# A minibinder against the G domain of RsgA

The target was the CP-type G domain of RsgA, a small ribosomal subunit biogenesis GTPase, from Saccharophagus degradans.

Target sequence: YGKLKPVAANVDQLLITIACAPEPFSGLIDRYLAVAENLHIRPVLLFNKLDLLQSDEIDSAIANKVAKLRTLYTSLGYRCIDTCAKNGDGLDELRNTLQDNTSVFVGQSGVGKSSIIKKLLPDQEIAIGALSDAIDKGRHTTTHSELFHFPFGGDCIDSPGIREF

Starting minibinder, 90 residues: MTSEQRVMAKIAYQVRLDLEDNGASDRTLEAVDFLIAGIKAGTKTVGQIFADMKAEYGEAYDEVAELYPDELDVLEYGDLEDLAMFIINN

Backbone model:
């Protein structure tokens, strides 16, 4: 909460990324939603599904839990988008949502945030955002923020402090 | 739905889920369902929703209040910041 507050004035949307692997912690999702609501940042839930079709670790109980979460959050009035970074499903809807907005992606490690972002950014923008000044190694810690521009309009802020409430 | 309605509904839903997991009676679950429906409808003030819940469900309301005093307090009296911080801190 406190880490997100200084950046809130520049952020329009919080993209909360959820997948079957790792198994979602609903408490974490709820905290992201509560922070977004309190700071007047529009939350959007991204259910990243199809990466799991290639995994022997697909557990029907976990898949069922994710489906129940999607139903719950839809019933609470939250916007939900289903995506698959591997085959591009849902990316058109996601591009439309991101267009002309400043957005932040959050979620548990391994849910596919980076894969989705890579699909949305040109290679040049990724290279620019990944470049670090060797002189500034001490500032490669959790406090450094980066801004990425989408080719279709809008921006993505990547800050370690924002992602780790 | 407003930010306040969404956050309130989430808190009330968690109470509902906890009660169900602990084997609460149908009447007690109905009391919380009444609260959730009132929050989502947005046609009454919070004070009126709680007054109606207390009047209709009596002992079932008392059971919820005994088990979830902090949740019902923040739902009845909290503003958006109080509601959001309740979720963030719990």
């Amino acid at each position: 909460y406190g880490k997100l507050k200084p950046v809130a004035a520049n952020v329009d949307q919080l993209l909360i990324t959820i997948a079957c692997a790792p198994e979602p912690f609903s408490g974490l999702i709820d905290r992201y939603l509560a922070v977004a609501e309190n700071l007047h940042i529009r939350p959007v839930l991204l259910f990243n599904k199809l990466d799991l079709l290639q995994s022997d670790e697909i557990d029907s109980a976990i898949a069922n839990k994710v489906a129940k979460l999607r139903t719950l959050y839809t019933s609470l009035g939250y916007r939900c988008i289903d995506t698959c970074a591997k085959n591009g499903d849902g990316l058109d809807e996601l591009r439309n949502t991101l267009q002309d907005n400043t957005s932040v992606f959050v979620g548990q490690s391994g849910v596919g945030k980076s894969s989705i972002i890579k699909k949305l950014l040109p290679d040049q923008e990724i290279a620019i955002g990944a470049l670090s000044d060797a002189i500034d190694k001490g500032r490669h810690t959790t406090t450094h923020s980066e801004l990425f521009h989408f080719p279709f309009g809008g921006d993505c802020i990547d800050s370690p402090g924002i992602r780790e409430f | 739905m407003t930010s306040e309605q969404r956050v309130m509904a989430k808190i009330a839903y968690q109470v509902r889920l906890d009660l169900e997991d602990n084997g609460a009676s149908d009447r007690t679950l109905e009391a919380v369902d009444f609260l959730i429906a009132g929050i989502k409808a947005g046609t009454k003030t919070v004070g009126q929703i709680f007054a109606d819940m207390k009047a209709e469900y009596g002992e079932a309301y008392d059971e919820v209040a005994e088990l979830y005093p902090d949740e019902l307090d923040v739902l009845e009296y909290g503003d958006l910041e109080d509601l959001a911080m309740f979720i963030i801190n719990n």

The site was a mostly helical surface of the target, where hydrophobic residues such as A34, V35, L72 and L76 lay among the polar D30, E37 and N38. Binder helix 1 faced target D30, E37, L72 and L76, while helix 6 covered target Y1, A34, V35 and N38. From helix 2, binder K40 reached target S75.

All structures and all shifts in binding described here came from computation, with none measured. Each candidate was made from the best design so far, the incumbent, and compared with it. Swaps always refer to binder residues.

## Helix 6 and helix 2

A84L sent computed binding sharply down. In helix 6, the alanine had sat against target A34 and N38, and with leucine the binder could no longer be placed reliably. A close approach between helices probably left too little room for the larger side chain.

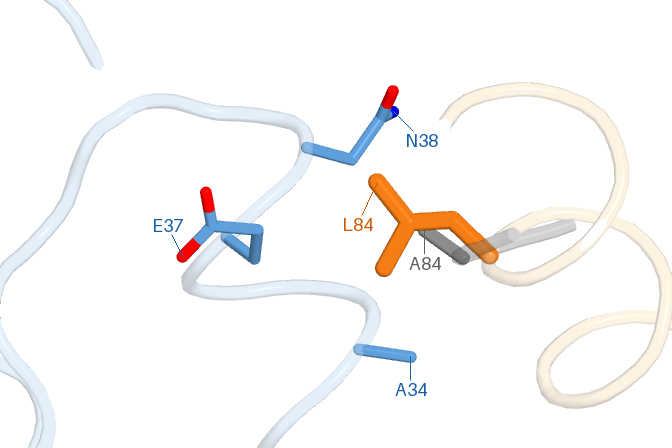
A84L beside target A34, E37 and N38, with the old side chain in gray, the new one in orange and target residues in blue. The close-ups each come from a single predicted structure, whose polar contacts are dashed; the description keeps to bonds found in a majority of the models.

D26E raised predicted affinity and gave a new incumbent. Neither acid at this helix 2 position made lasting contact with the target, and binder L80 and E81 drew back from target N38. The contacts did not explain the gain.

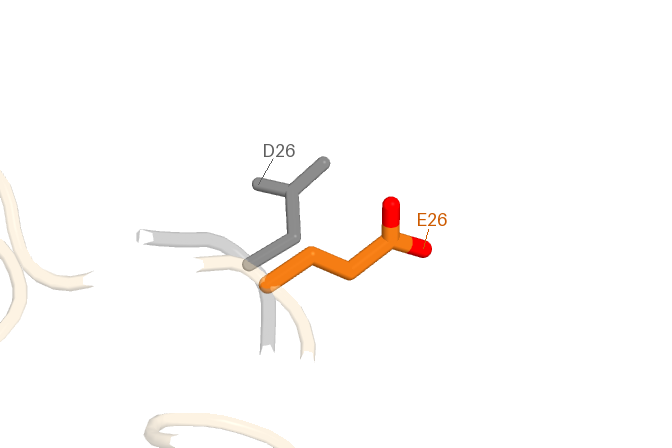
The D26E swap, with no target residue near enough to be drawn.

M85Q was disfavored by the calculation. In the incumbent, this helix 6 methionine only grazed target Y1 and N38, whereas glutamine formed a hydrogen bond to Y1. The bond may not have repaid the cost of taking an amide partly out of water.

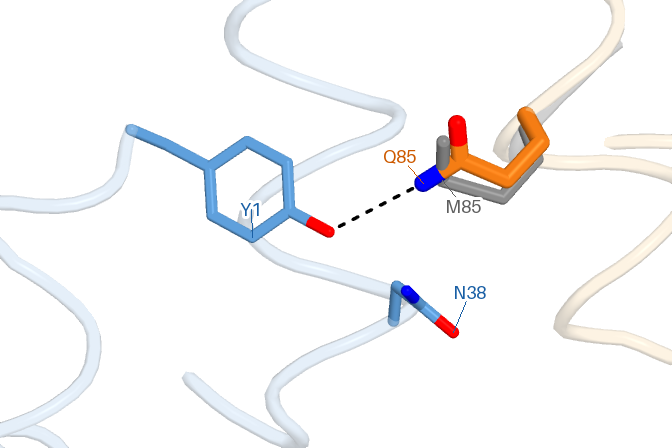
M85Q with target Y1 and N38.

With L80G, predicted affinity fell steeply. The leucine had only brushed target E37, N38 and H40, yet the glycine version had no dependable binding mode. Glycine is poor at sustaining a helix, so the damage may have been to the shape of helix 6.

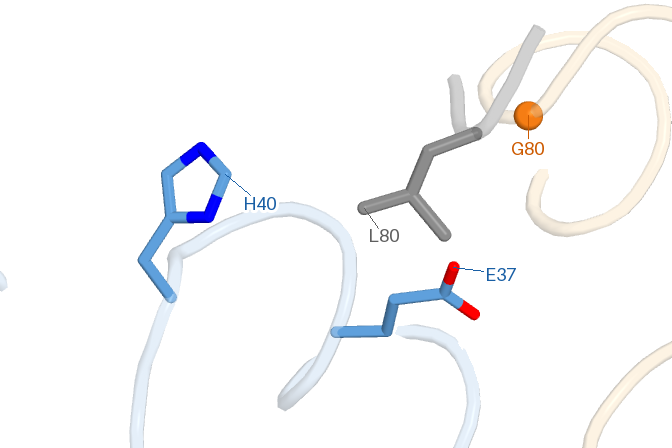
L80G near target E37 and H40.

K40M lowered computed binding. The lysine had donated a hydrogen bond to the backbone of target S75, while methionine, which has no side-chain donor, merely skimmed S75 and L76. Losing that bond was a plausible cause, although contacts also shifted elsewhere, with binder M1 and K10 leaving target L76.

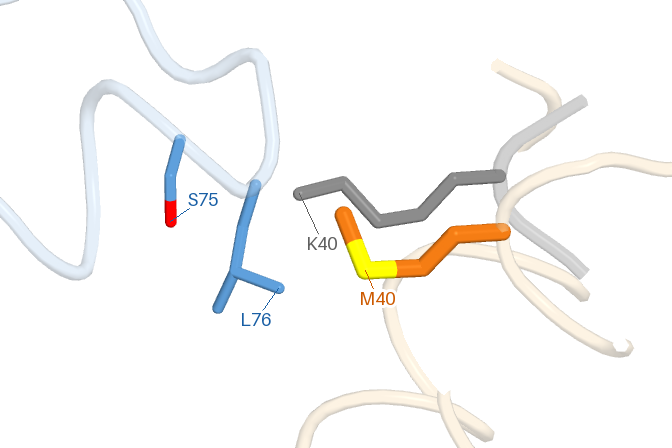
K40M alongside target S75 and L76.

E81S/I88Y was strongly disfavored by the calculation. Binder E81 had lain at the fringe by target N38, and I88 had rested on A34 and V35. The candidate had no trustworthy placement. Tyrosine may have been too bulky for that small hydrophobic patch, but neither swap was tried alone.

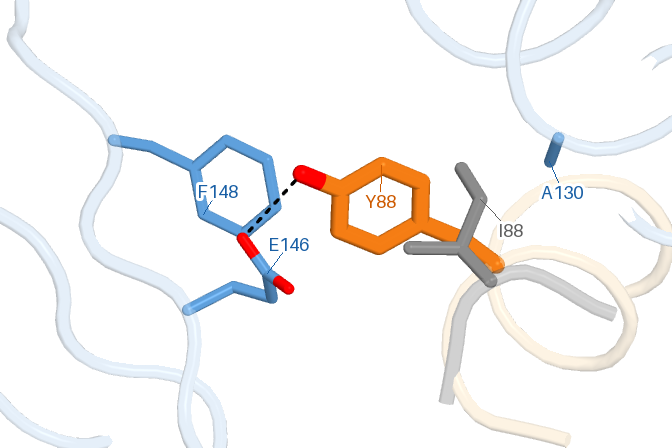
I88Y with target A130, E146 and F148, the old binder overlaid on the new pose.

For A84S/M85I, computed binding went far down. The contact of binder A84 with target A34 and N38, and the faint ones of M85, gave way to an uncertain arrangement. Serine put a hydroxyl in a tight spot, and both new residues suit helices less well than those they replaced, so either could have contributed.

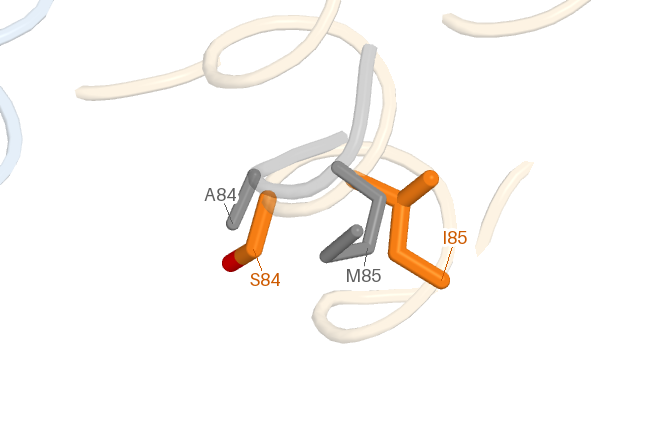
A84S/M85I, with the old binder laid over the new pose and no target residue within drawing range.

## Helix 1 and its surroundings

A9M/Y13K brought a large fall in predicted affinity. In helix 1, A9 had lightly touched target L76 and Y13 had leaned on L72. No reliable complex emerged afterward. Crowding at position 9 and a charge beside a target leucine were both possible causes.

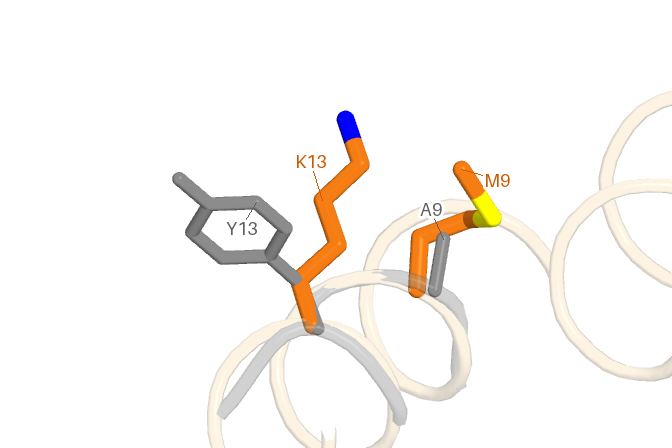
Y13K and A9M, with the old binder superposed on the new pose and no target residue close enough to show.

T28V/D73E left computed binding about level and was not kept. These positions, in helices 2 and 5, had no stable contact with the target before or after. Binder E81 settled against target N38, to no evident benefit.

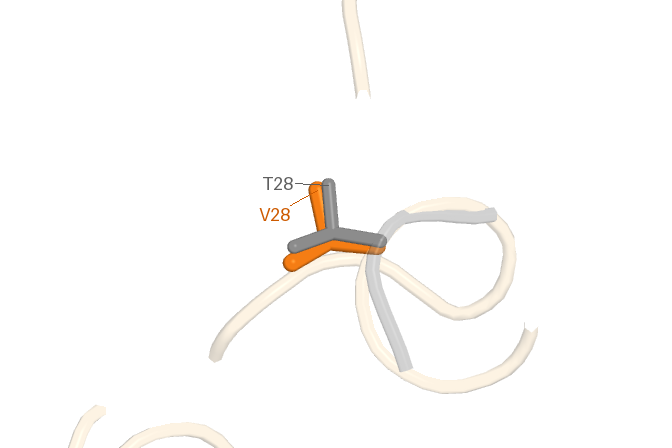
T28V, with no target residue near enough to appear.

The calculation heavily disfavored A9L/I88Y. The swaps enlarged the alanine near target L76 and the isoleucine on A34 and V35, and the binder's position became uncertain. Every candidate with a bigger residue 9 or a tyrosine at 88 had fared badly, which suggested limited room, though each had carried a second swap.

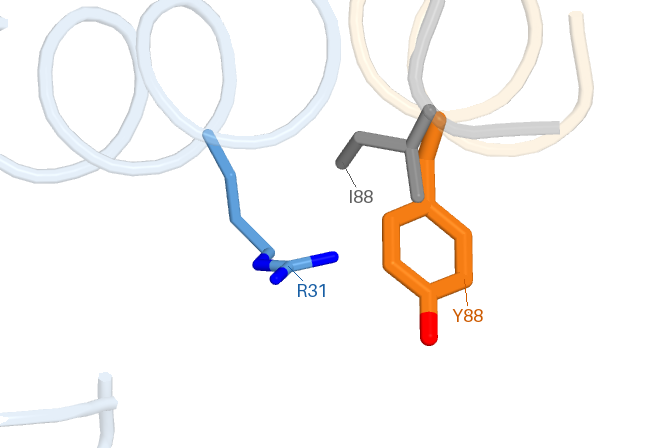
I88Y and target R31, with the old binder overlaid on the new pose.

V7K made predicted affinity fall sharply. The helix 1 valine had lain against target E37. Lysine might in principle have paired with that acid, but no convincing bound structure resulted. The position seemed to call for compact packing more than for an opposite charge.

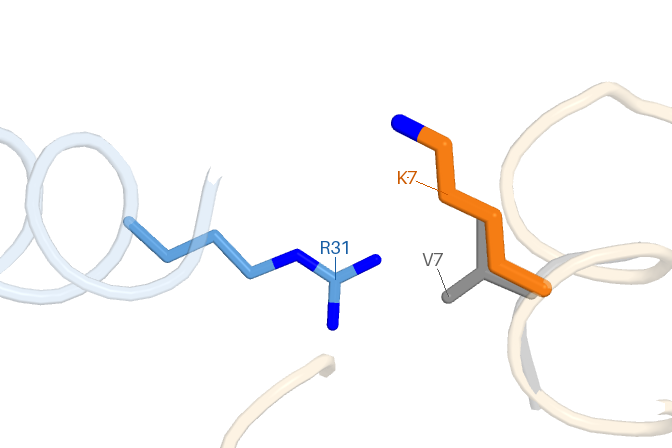
V7K and target R31, with the old binder superposed on the new pose.

Computed binding dropped a long way with S3F/M53L. Binder S3 had hydrogen-bonded to target E37, whereas phenylalanine spread over L33, A34 and E37. The binder shifted, and its R6 traded a salt bridge with E37 for hydrogen bonds to the backbone of target L76 and G77. Position 53 in helix 3 stayed out of the interface, making the disturbance around E37 the likelier, though unproven, cause.

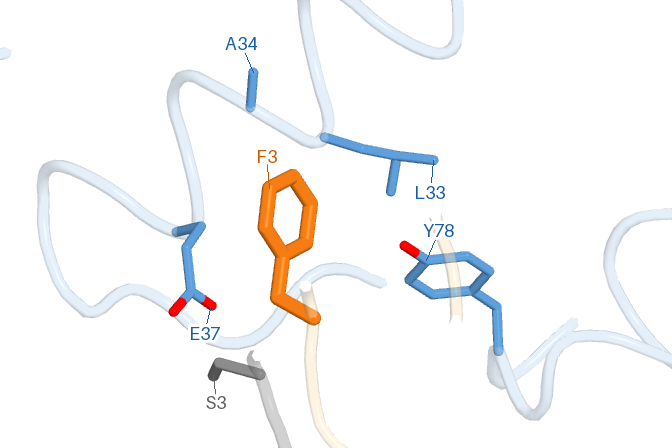
S3F among target L33, A34, E37 and Y78.

## Around target D30 and L72

I87N was disfavored by a wide margin in the calculation. This helix 6 isoleucine had covered target D30 and A34, and with asparagine the binder found no well-defined seat. Despite the neighboring acid, the position appeared to need a nonpolar surface.

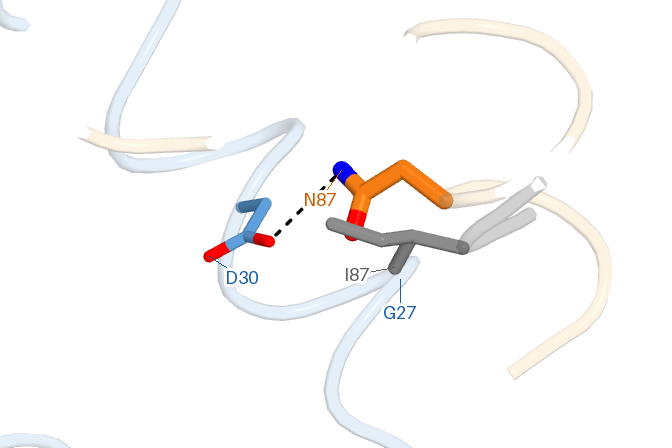
I87N near target G27 and D30, with the old binder laid over the new pose.

With L17F/L83A, computed binding went up, and both swaps joined D26E in the incumbent. L17 had made no steady contact, but phenylalanine reached from helix 1 to target L72. Binder K10 also gained L72, and R6 and Y13 gained target L76. Position 83 in helix 6 stayed off the target. Closer seating of helix 1 could have explained the rise, but either swap might have produced it.

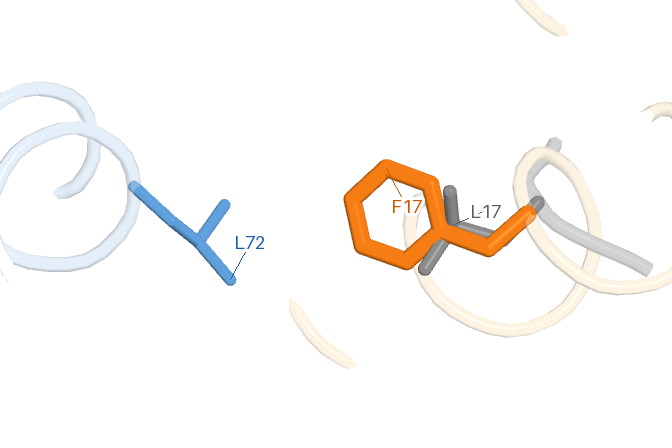
L17F with target L72.

K10L/Y77N lifted predicted affinity slightly and became the incumbent. The lysine had formed a salt bridge with target D30 and touched L72 and L76, while leucine nestled among L33, Y73 and L76. Binder Q14 picked up D30 through a hydrogen bond, and K40 now bonded to the side chain of target S75 instead of its backbone. Hydrophobic packing may have offset the lost charge pair, although a part for Y77N, away from the target in helix 5, could not be excluded.

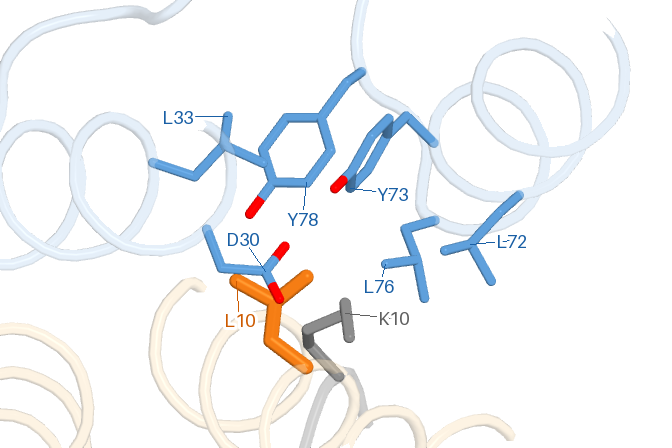
K10L amid target D30, L33, L72, Y73, L76 and Y78.

The reversion F17L made little difference to computed binding, so F17 stayed. Leucine gave up target L72 and only grazed S26 and K68, while binder Q14 added a hydrogen bond to S26. The ring was thus dispensable in this background, a reason not to credit it alone for the earlier gain.

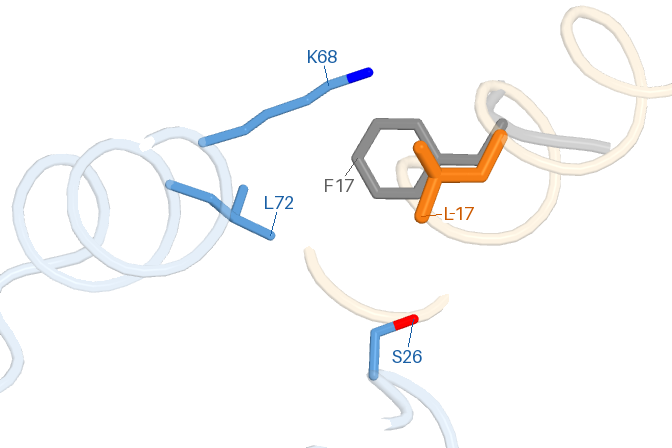
F17L with target S26, K68 and L72.

## Around target E37 and A34

Predicted affinity fell with R6Q. The helix 1 arginine had made a salt bridge with target E37 and lain against Y78. Glutamine kept Y78 and hydrogen-bonded to the backbone of L76, but lost the bridge, and binder S3 also packed less closely on E37. A looser hold on that glutamate was a likely reason.

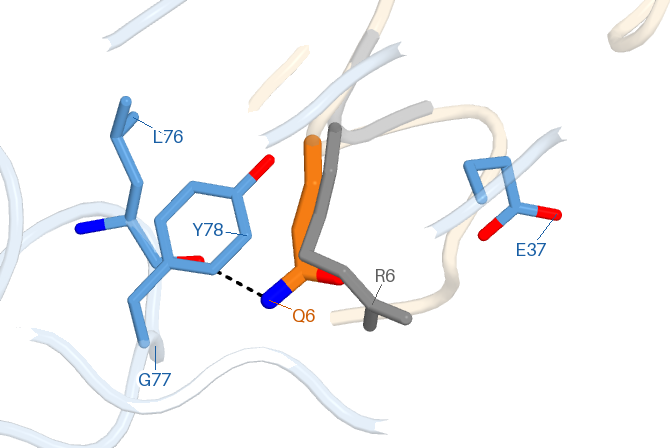
R6Q beside target E37, L76, G77 and Y78.

E81Q/I87D drove computed binding far down. Glutamine 81 moved closer to target N38, and aspartate 87 made a salt bridge with R31, but the isoleucine's packing on D30 and A34 vanished and binder A84 left A34 too. Together with I87N, this suggested that a polar residue could not stand in at 87, though E81Q may have shared in the loss.

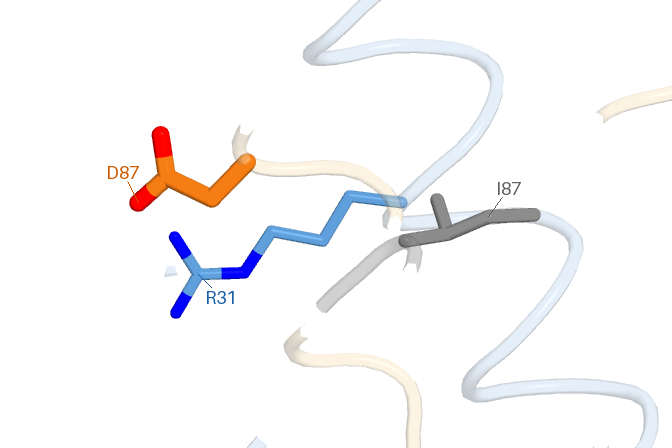
I87D with target R31.

R6F/Y13H was neither favored nor disfavored by the calculation, and the incumbent remained. Phenylalanine replaced the salt bridge with packing against target E37, G77 and Y78, and histidine held L72 as tyrosine had. Binder L10 lost target Y73 and L76, while Q14 gained a bond to S26. A large side chain lying across E37 could apparently substitute for the charge pair, at least in this combination.

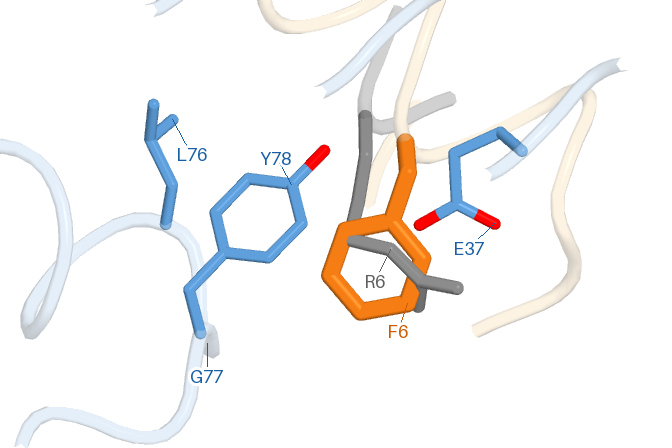
R6F next to target E37, L76, G77 and Y78.

## The whole interface

The best design carried D26E, L17F/L83A and K10L/Y77N. Its predicted affinity was far above that of the start, and its interface was modelled with confidence.

Final sequence: MTSEQRVMALIAYQVRFDLEDNGASERTLEAVDFLIAGIKAGTKTVGQIFADMKAEYGEAYDEVAELYPDELDVLENGDLEDAAMFIINN

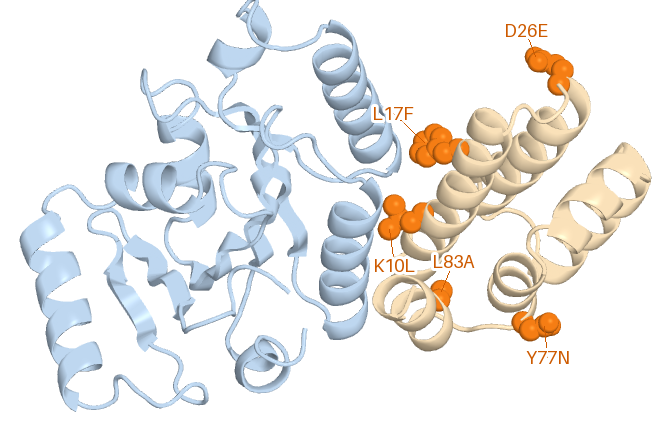
The final complex, with the target in pale blue, the binder in pale orange and side chains that differ from the start as orange spheres.

On helix 6, the predictions favored a close nonpolar fit over target A34 and V35, with a small alanine at 84 and isoleucines at 87 and 88. On helix 1, they favored compact S3 and V7 against target E37, and a large residue 6 that engaged the same glutamate by charge or, apparently, by packing. Binder L10, Y13 and F17 covered the hydrophobic patch of target L33, L72, Y73 and L76, although leucine served about as well at 17. At the edges, binder Q14 and K40 supplied hydrogen bonds to target D30 and S75.

The predictions argued against bulk at binder position 84, polar residues at 87, glycine at 80, lysine at 7, glutamine at 6 or 85, and methionine at 40. Larger residues at 3, 9 and 88 were also suspect, on the weaker evidence of paired swaps. A new hydrogen bond or salt bridge did not by itself ensure better computed binding, and every favored candidate kept the residues that packed around target A34 and E37.